Substitutions in a nanobody against an MftR C-terminal domain protein

The target is an MftR C-terminal domain-containing protein from Micrococcales.

Target sequence: MGSPVPQEVSDELKRVVERWQQLPLDHALSRMPLAREVVQALADRVSGSRGRSHTEVPDLGPAVVMDQLTVMVHDVFVTEPDADPTDVVTALSGIRKGL

Starting nanobody, numbered sequentially along the chain: QLQLVESGGGLVQAGGSMRLSCAASRNFIFFNMGWHRQAPGKQRELVAKIFFSRTDYADSVKGRFTISRDNTKNTVYLQMNSLKVEDTAVYYCAAWKGEDEPDYWGQGTQVTVSS

Structure prediction before any mutation:
């Protein structure tokens, strides 16, 4: 059995990561609030599903934030196997369109 | 089921300001939230929308209106400045996912701008 992440989510995540990696540093820095909001929203969803309290995802800069996003996307579907992919695709598309 | 309730509408003179609020019955962080308006004899039109940090506005309100949200209060706001008689309409709060039409609507609040 492969990744728990649905194909439509994986595809959109790939588009986001690829766009992010092409950004000049100053542009990536300006987009950090957008990326971090989505990472934090996904992290809060995972914590809630696990019955844990809120924990702020640390700001480790633009070189790390896409890895954080990838981990949180994965953890949503590990924690909630039946999650509607639309929620996560919508959040990822929101990042991509704001880059 | 997501329920939306608008408040803050009323009568205001042209050039004035008004703030609308939209209270949601539960967390809406994964929804697009927006304000639409319908003037007498016209079709309902999108005024402003917000999704996380992204905001978009109709050309007719850019620079005058600001959409914002408070996720801890499950509330979306529309700050309307430099109001014109043409802004007179019923204002509706709406929520949806993706690029689709809104799934949920409030009952609307009347905004009347007098000259």
């Amino acid at each position: 059995m492969g990744s728990p992440v649905p194909q439509e989510v994986s595809d959109e995540l790939k588009r986001v990561v690829e766009r992010w990696q092409q950004l000049p540093l100053d542009h990536a820095l300006s987009r950090m609030p957008l990326a971090r909001e989505v990472v934090q929203a996904l992290a809060d969803r995972v914590s809630g599903s696990r019955g844990r309290s809120h924990t702020e995802v640390p700001d480790l800069g633009p070189a790390v934030v896409m890895d954080q996003l990838t981990v949180m996307v994965h953890d949503v579907f590990v924690t909630e196997p039946d999650a509607d992919p639309t929620d996560v695709v919508t959040a990822l598309s929101g990042i991509r369109k704001g880059l | 089921q997501l329920q939306l309730v608008e408040s803050g509408g009323g009568l205001v003179q042209a050039g004035g300001s008004m703030r609308l609020s939209c209270a949601a019955s539960r967390n809406f962080i994964f929804f697009n939230m927006g304000w639409h308006r319908q003037a007498p004899g016209k079709q309902r039109e999108l005024v402003a929308k917000i999704f996380f940090s992204r905001t978009d506005y109709a050309d007719s309100v850019k620079g005058r209106f600001t959409i914002s949200r408070d996720n801890t209060k499950n509330t979306v706001y529309l700050q309307m400045n430099s109001l014109k008689v043409e802004d007179t309409a019923v204002y509706y709060c709406a929520a949806w996912k993706g690029e689709d039409e809104p799934d949920y609507w409030g009952q609307g609040t009347q905004v009347t701008v007098s000259s």

All structures and binding effects described here come from computed predictions, and none has been measured.

Q: Step 1. True or false: relative to the starting binder, F31G together with K97N would favor binding to the target.

A: True, as predicted. In the binder's CDR1, F31 has no consistent target contact, and G31 only grazes target T90. In CDR3, binder K97 rests against target T86 and D87, forming a salt bridge with D87. N97 gives up D87, keeps T86 and adds a backbone hydrogen bond to T90.

Elsewhere, binder F51 trades target T90 for the hydrophobic L34 and V38, binder R54 gains a hydrogen bond to the backbone of target K97, and binder I29 leaves target A41. The smaller residues may let the loops settle more snugly, though neither substitution can be credited alone. Both are carried forward as the running best.

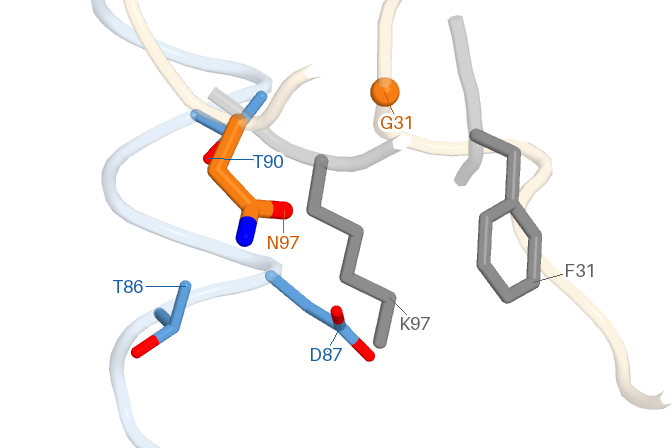
Binder F31G and K97N near target T86, D87 and T90, with old side chains in gray, new ones in orange and target residues in blue. The close-ups each come from a single predicted structure, whose polar contacts are dashed; the text goes by what most predictions agree on, which may be fewer bonds.

Q: Step 2. What is the expected binding outcome of N32S in the binder?

A: Probably improved binding. Neither asparagine nor serine at this CDR1 position keeps up any contact with the target, so the contacts do not explain the gain. An effect on loop shape is possible. N32S joins the running best.

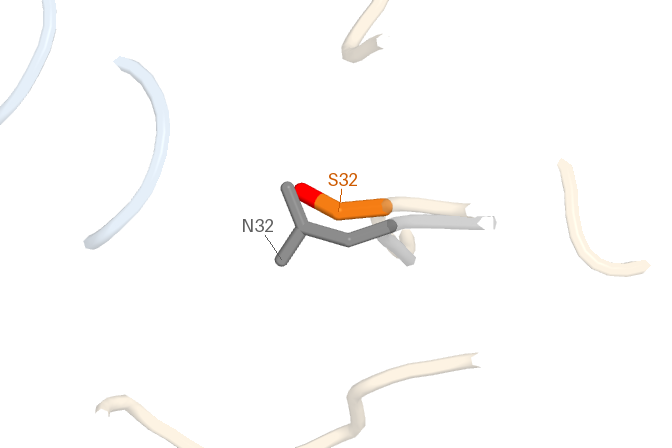
Binder N32S, with no target residue close enough to be drawn.

Q: Step 3. Would the binder bind better or worse after E99D?

A: Neither; predicted binding is similar. Binder E99, in CDR3, only brushes target K97, and D99 does the same. Aspartate keeps the negative charge, and its shorter reach seems to matter little at so light a contact. The running best keeps E99.

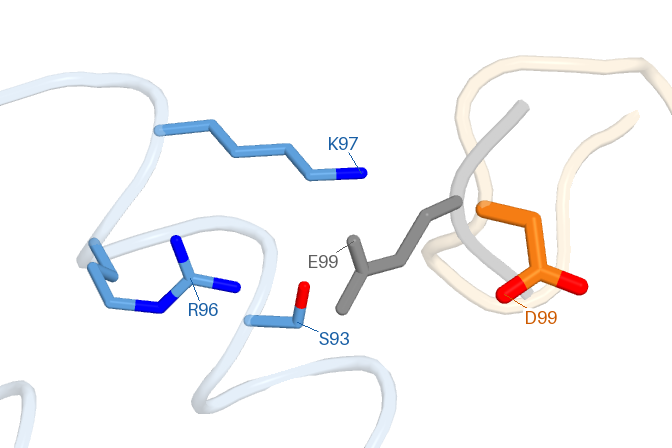
Binder E99D with target S93, R96 and K97.

Q: Step 4. Does combining N97S with E99Y make this nanobody a weaker binder of the target?

A: Yes, it is predicted to be weaker. Binder S97 retains the backbone hydrogen bond to target T90 but loses asparagine's packing against T86. Binder Y99 replaces a glancing contact with target K97 by a backbone hydrogen bond. Removing a negative charge near that lysine may cost more than the bond returns, but this step alone cannot separate the two substitutions. Neither is kept.

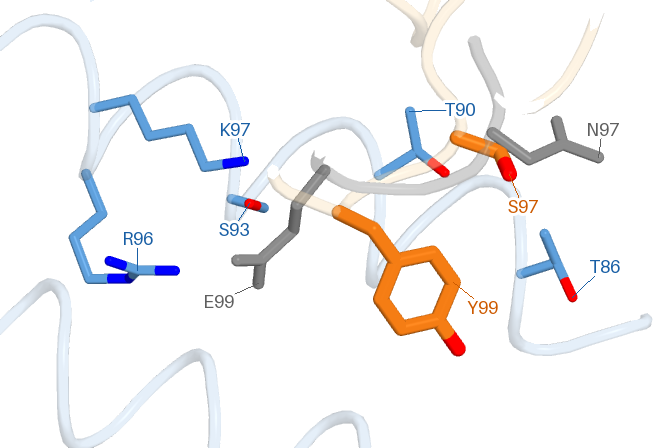
Binder N97S and E99Y with target T86, T90, S93, R96 and K97.

Q: Step 5. Is F52W worth making in the binder?

A: Probably not; binding is predicted to fall sharply. Binder F52, in CDR2, lies against E37, V38 and A41 on a target helix. With tryptophan, the binder cannot be placed reliably, so there are no new contacts to interpret. The larger double ring may not fit where the phenyl ring sits. F52 stays.

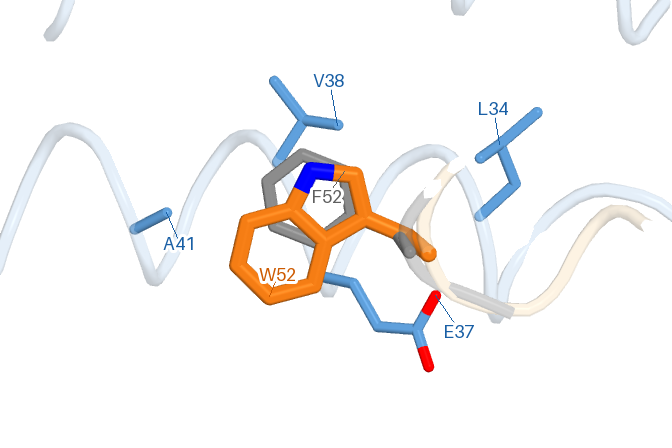
Binder F52W with target L34, E37, V38 and A41.

Q: Step 6. True or false: relative to the running best, R54G in the binder would favor binding to the target.

A: False; it is expected to disfavor binding strongly. In the running best, R54 of CDR2 leans on target G98, while the glycine variant has no dependable bound arrangement. Glycine removes the side chain and makes the backbone more flexible, either of which could unsettle the loop that carries binder F51 and F52. The substitution is dropped.

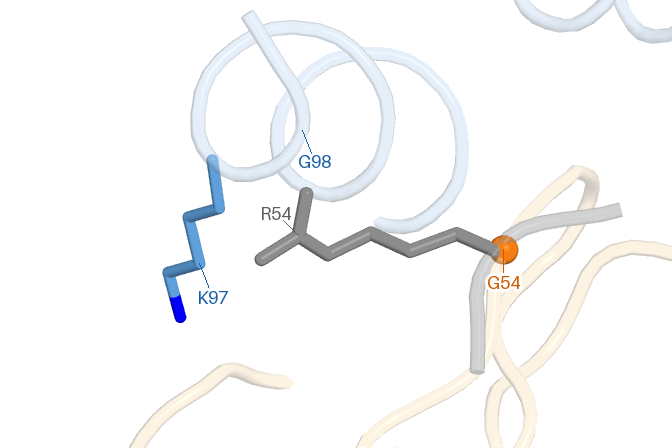
Binder R54G, laid onto the earlier design's pose, with target K97 and G98.

Q: Step 7. What is the expected binding outcome of F30L in the binder?

A: Probably greatly diminished binding. Binder F30, in CDR1, spans two helical stretches of the target, touching A41, L42 and R45 on one and D87 and A91 on the other. Leucine keeps L42, D87 and A91 but no longer reaches A41 or R45. A hydrogen bond between its backbone and that of target A91, and an added one from binder N97 to target T90, do not compensate. The broad ring appears necessary to cover this patch, and F30 stays.

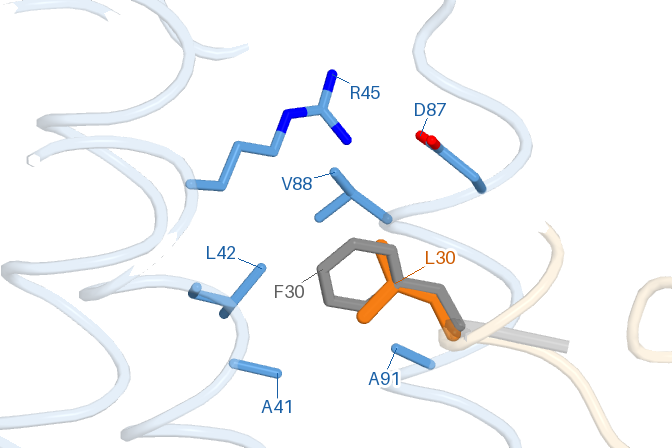
Binder F30L with target A41, L42, R45, D87, V88 and A91.

Q: Step 8. Would the binder bind better or worse after N97S alone?

A: Neither; it is expected to bind about as well. Serine loses the packing against target T86 and preserves the backbone hydrogen bond to target T90, so the T86 contact looks dispensable. This also points to E99Y, alone or in combination, as the likely source of the loss in step 4. The running best keeps N97.

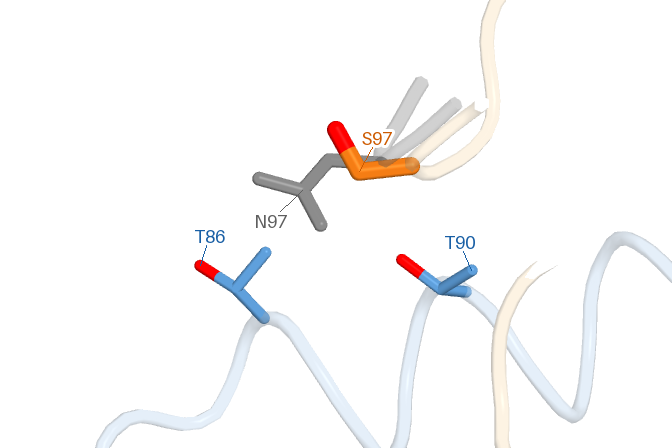
Binder N97S with target T86 and T90.

Q: Step 9. Does N97R make this nanobody a weaker binder of the target?

A: Yes, weaker in the prediction. Arginine keeps both the packing against target T86 and the backbone hydrogen bond to T90. It also forms a salt bridge with target D84, while binder E99 gains a hydrogen bond to target S93. These contacts do not account for the loss. Perhaps immobilizing a long, charged side chain and stripping away its water costs more than the salt bridge repays. N97 stays.

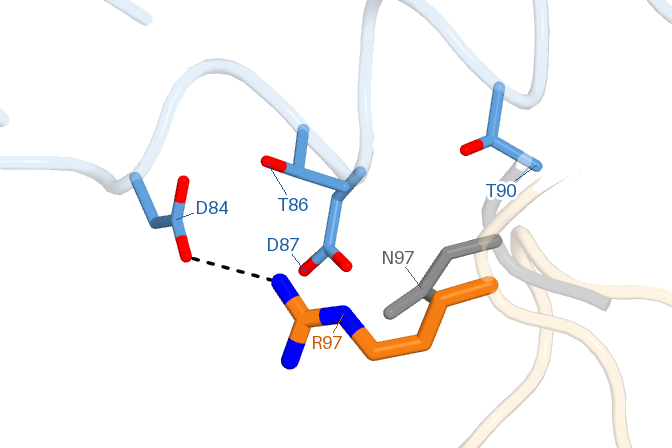
Binder N97R with target D84, T86, D87 and T90.

Q: Step 10. Consider F52H for the binder. Is it worth it?

A: Probably not; a large drop in binding is predicted. The histidine variant yields no trustworthy complex. Histidine is aromatic, but it is smaller and more polar than phenylalanine, and probably a poor partner for target V38, A41 and the carbon stem of E37. The running best keeps F52.

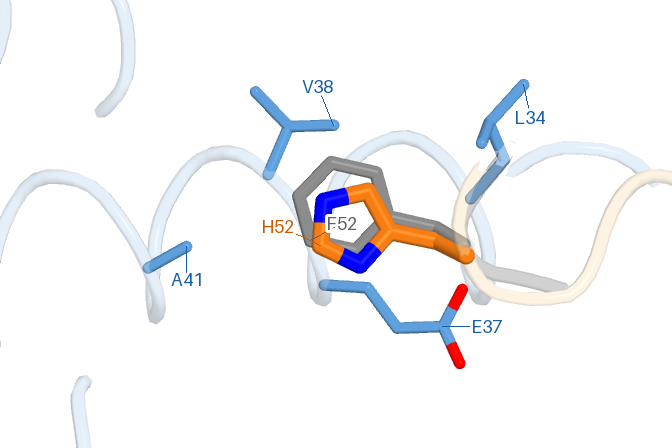
Binder F52H, laid onto the earlier design's pose, with target L34, E37, V38 and A41.

Q: Step 11. True or false: relative to the running best, G31T in the binder would favor binding to the target.

A: False; it is predicted to disfavor binding. Threonine, like glycine, only grazes target T90, and the contact changes appear in CDR3. Binder N97 loses its backbone hydrogen bond to target T90, while binder G98 gains one to target S93. A side chain at position 31 may nudge CDR3 into a less favorable position. G31 stays.

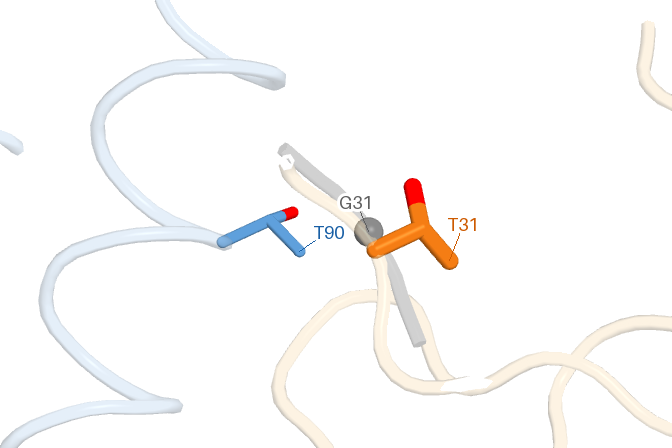
Binder G31T with target T90.

Q: Step 12. What is the expected binding outcome of G31I in the binder?

A: Probably much diminished binding. Isoleucine packs against target T90, which glycine hardly reaches. Binder N97 again loses its backbone hydrogen bond to T90, although it forms a different hydrogen bond to that residue. Threonine and isoleucine both branch close to the backbone, and the larger fares worse, which suggests crowding. The running best keeps G31.

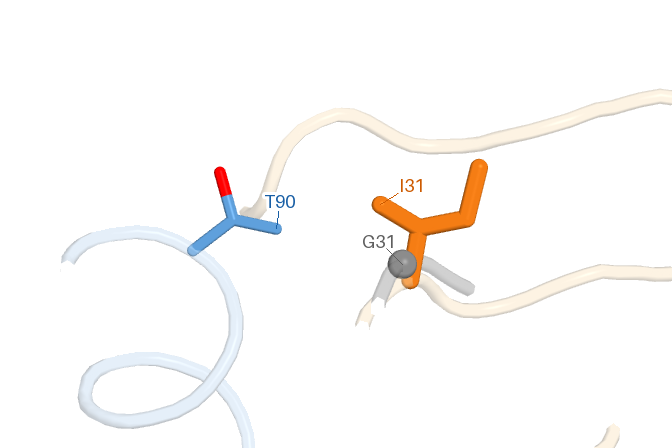
Binder G31I with target T90.

Q: Step 13. Would the binder bind better or worse after F52V?

A: Far worse, according to the prediction. No reliable binding geometry emerges for the variant. Valine is hydrophobic but probably too short to cover target E37, V38 and A41 as the phenyl ring does. Together with the tryptophan and histidine results, this suggests that size, shape and nonpolar character all matter here. F52 stays.

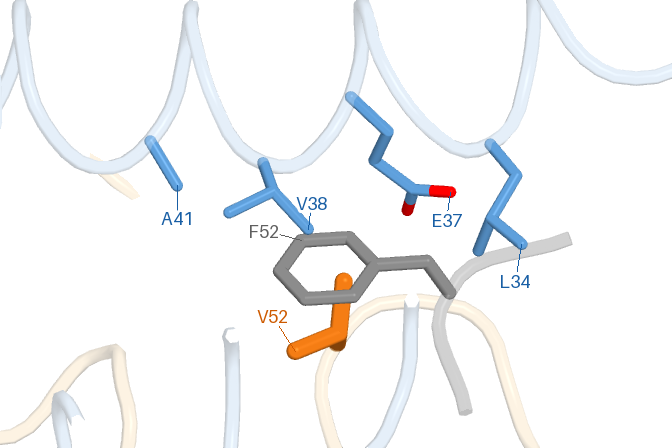
Binder F52V with target L34, E37, V38 and A41.

Q: Step 14. Does combining F51N with F52R make this nanobody a weaker binder of the target?

A: Yes, it is predicted to be much weaker. Binder F51 lies across target L34, V38, A91 and G94, while its CDR2 neighbor F52 covers target E37, V38 and A41. With both replaced, the binder's placement becomes uncertain. A polar amide and a charged side chain are likely poor matches for this largely nonpolar surface, though their separate effects are unknown. Neither is kept.

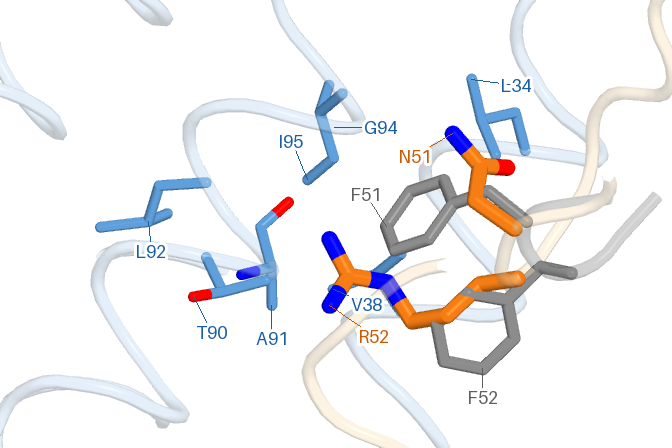
Binder F51N and F52R, laid onto the earlier design's pose, with target residues including L34, V38, A91 and G94.

Q: Step 15. Is the pair F30L and F52N worth making in the binder?

A: Probably not; binding is predicted to fall steeply. The pair removes both binder rings that meet target A41, and no convincing complex results. F30L is already very costly alone, so the share due to F52N is unclear, although a small polar residue seems ill suited to target V38 and A41. Both phenylalanines stay.

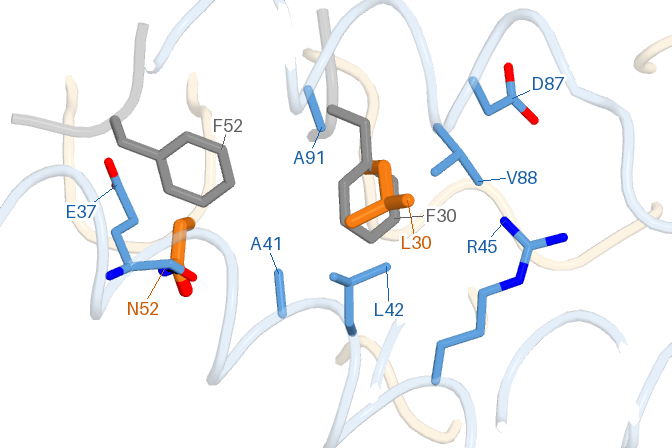
Binder F30L and F52N with target residues including E37, A41, L42, R45 and A91.

Q: Step 16. True or false: relative to the running best, R54L in the binder would favor binding to the target.

A: True; a gain is predicted. Where arginine rests on target G98, leucine lies against target L34, which binder F51 also touches. This plausibly extends the hydrophobic patch formed by CDR2. Set beside the large loss with glycine, it suggests that position 54 needs a side chain but does not need a charge. R54L joins the running best.

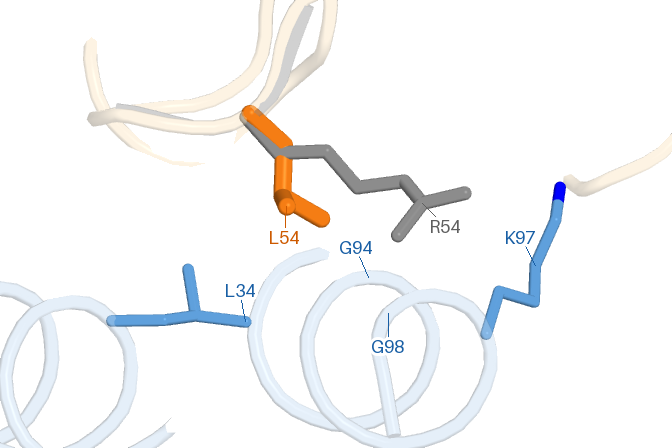
Binder R54L with target L34, G94, K97 and G98.

Q: Step 17. What is the expected binding outcome of S53D in the binder?

A: Probably severely diminished binding. Binder S53, in CDR2, hydrogen bonds to target E37 through both its backbone and its side chain. Aspartate keeps the backbone bond, loses the hydroxyl's bond and puts a negative charge beside the negative glutamate. Repulsion in place of a hydrogen bond is the likely cause. S53 stays.

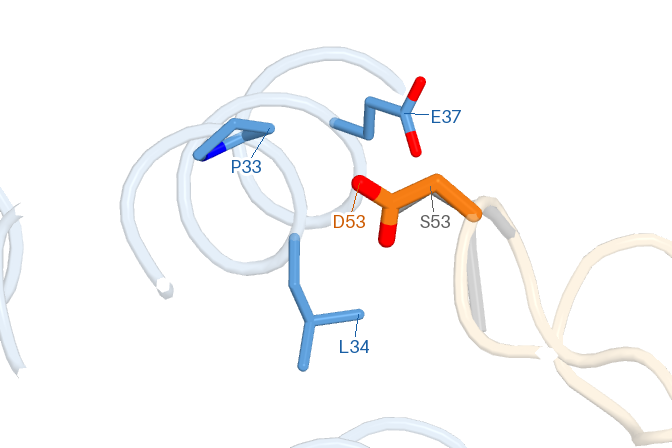
Binder S53D with target P33, L34 and E37.

The best design overall carries F31G, N32S, R54L and K97N. It is predicted to bind far better than the starting nanobody, and its interface is modelled with confidence.

Final sequence: QLQLVESGGGLVQAGGSMRLSCAASRNFIFGSMGWHRQAPGKQRELVAKIFFSLTDYADSVKGRFTISRDNTKNTVYLQMNSLKVEDTAVYYCAAWNGEDEPDYWGQGTQVTVSS

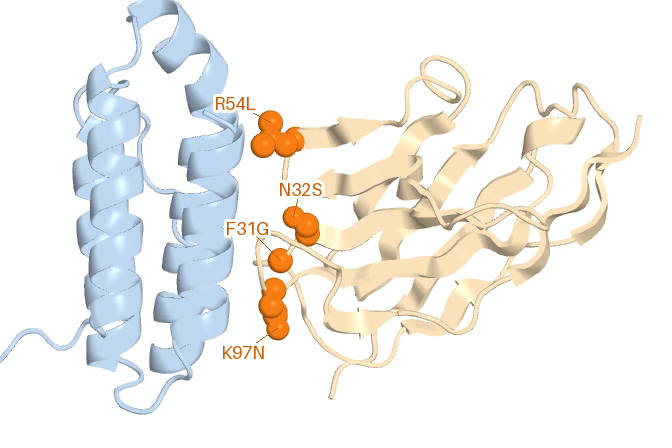
The whole final complex, with the target in pale blue, the binder in pale orange and the side chains that differ from the start as orange spheres.

The predictions favor a binder that lays three phenylalanines across the target's helices. Binder F30 covers target A41, L42, R45, D87 and A91, and in the final design also forms a backbone hydrogen bond with A91. Binder F51 covers target L34, V38, A91 and G94, and binder F52 covers target E37, V38 and A41. Single substitutions support keeping F30 and F52, whereas the case for F51 rests mainly on its contacts. Beside these rings, the predictions favor leucine at binder position 54, against target L34, and a small hydrogen bond donor, serine, at position 53, facing target E37.

Around this core, they favor glycine at binder position 31 and serine at 32. Binder position 97 accepts asparagine or serine, both of which keep the backbone hydrogen bond to target T90. Position 99 accepts either acidic residue, and in the final design binder E99 forms a salt bridge with target R96 and rests against target K97.

The binder changes they disfavor are resizing the core rings or making them polar, branched side chains at 31, a negative charge at 53, glycine at 54, arginine at 97 and probably tyrosine at 99. An added hydrogen bond or salt bridge is not enough reason to keep a substitution, since several variants gain one and are still predicted to bind worse.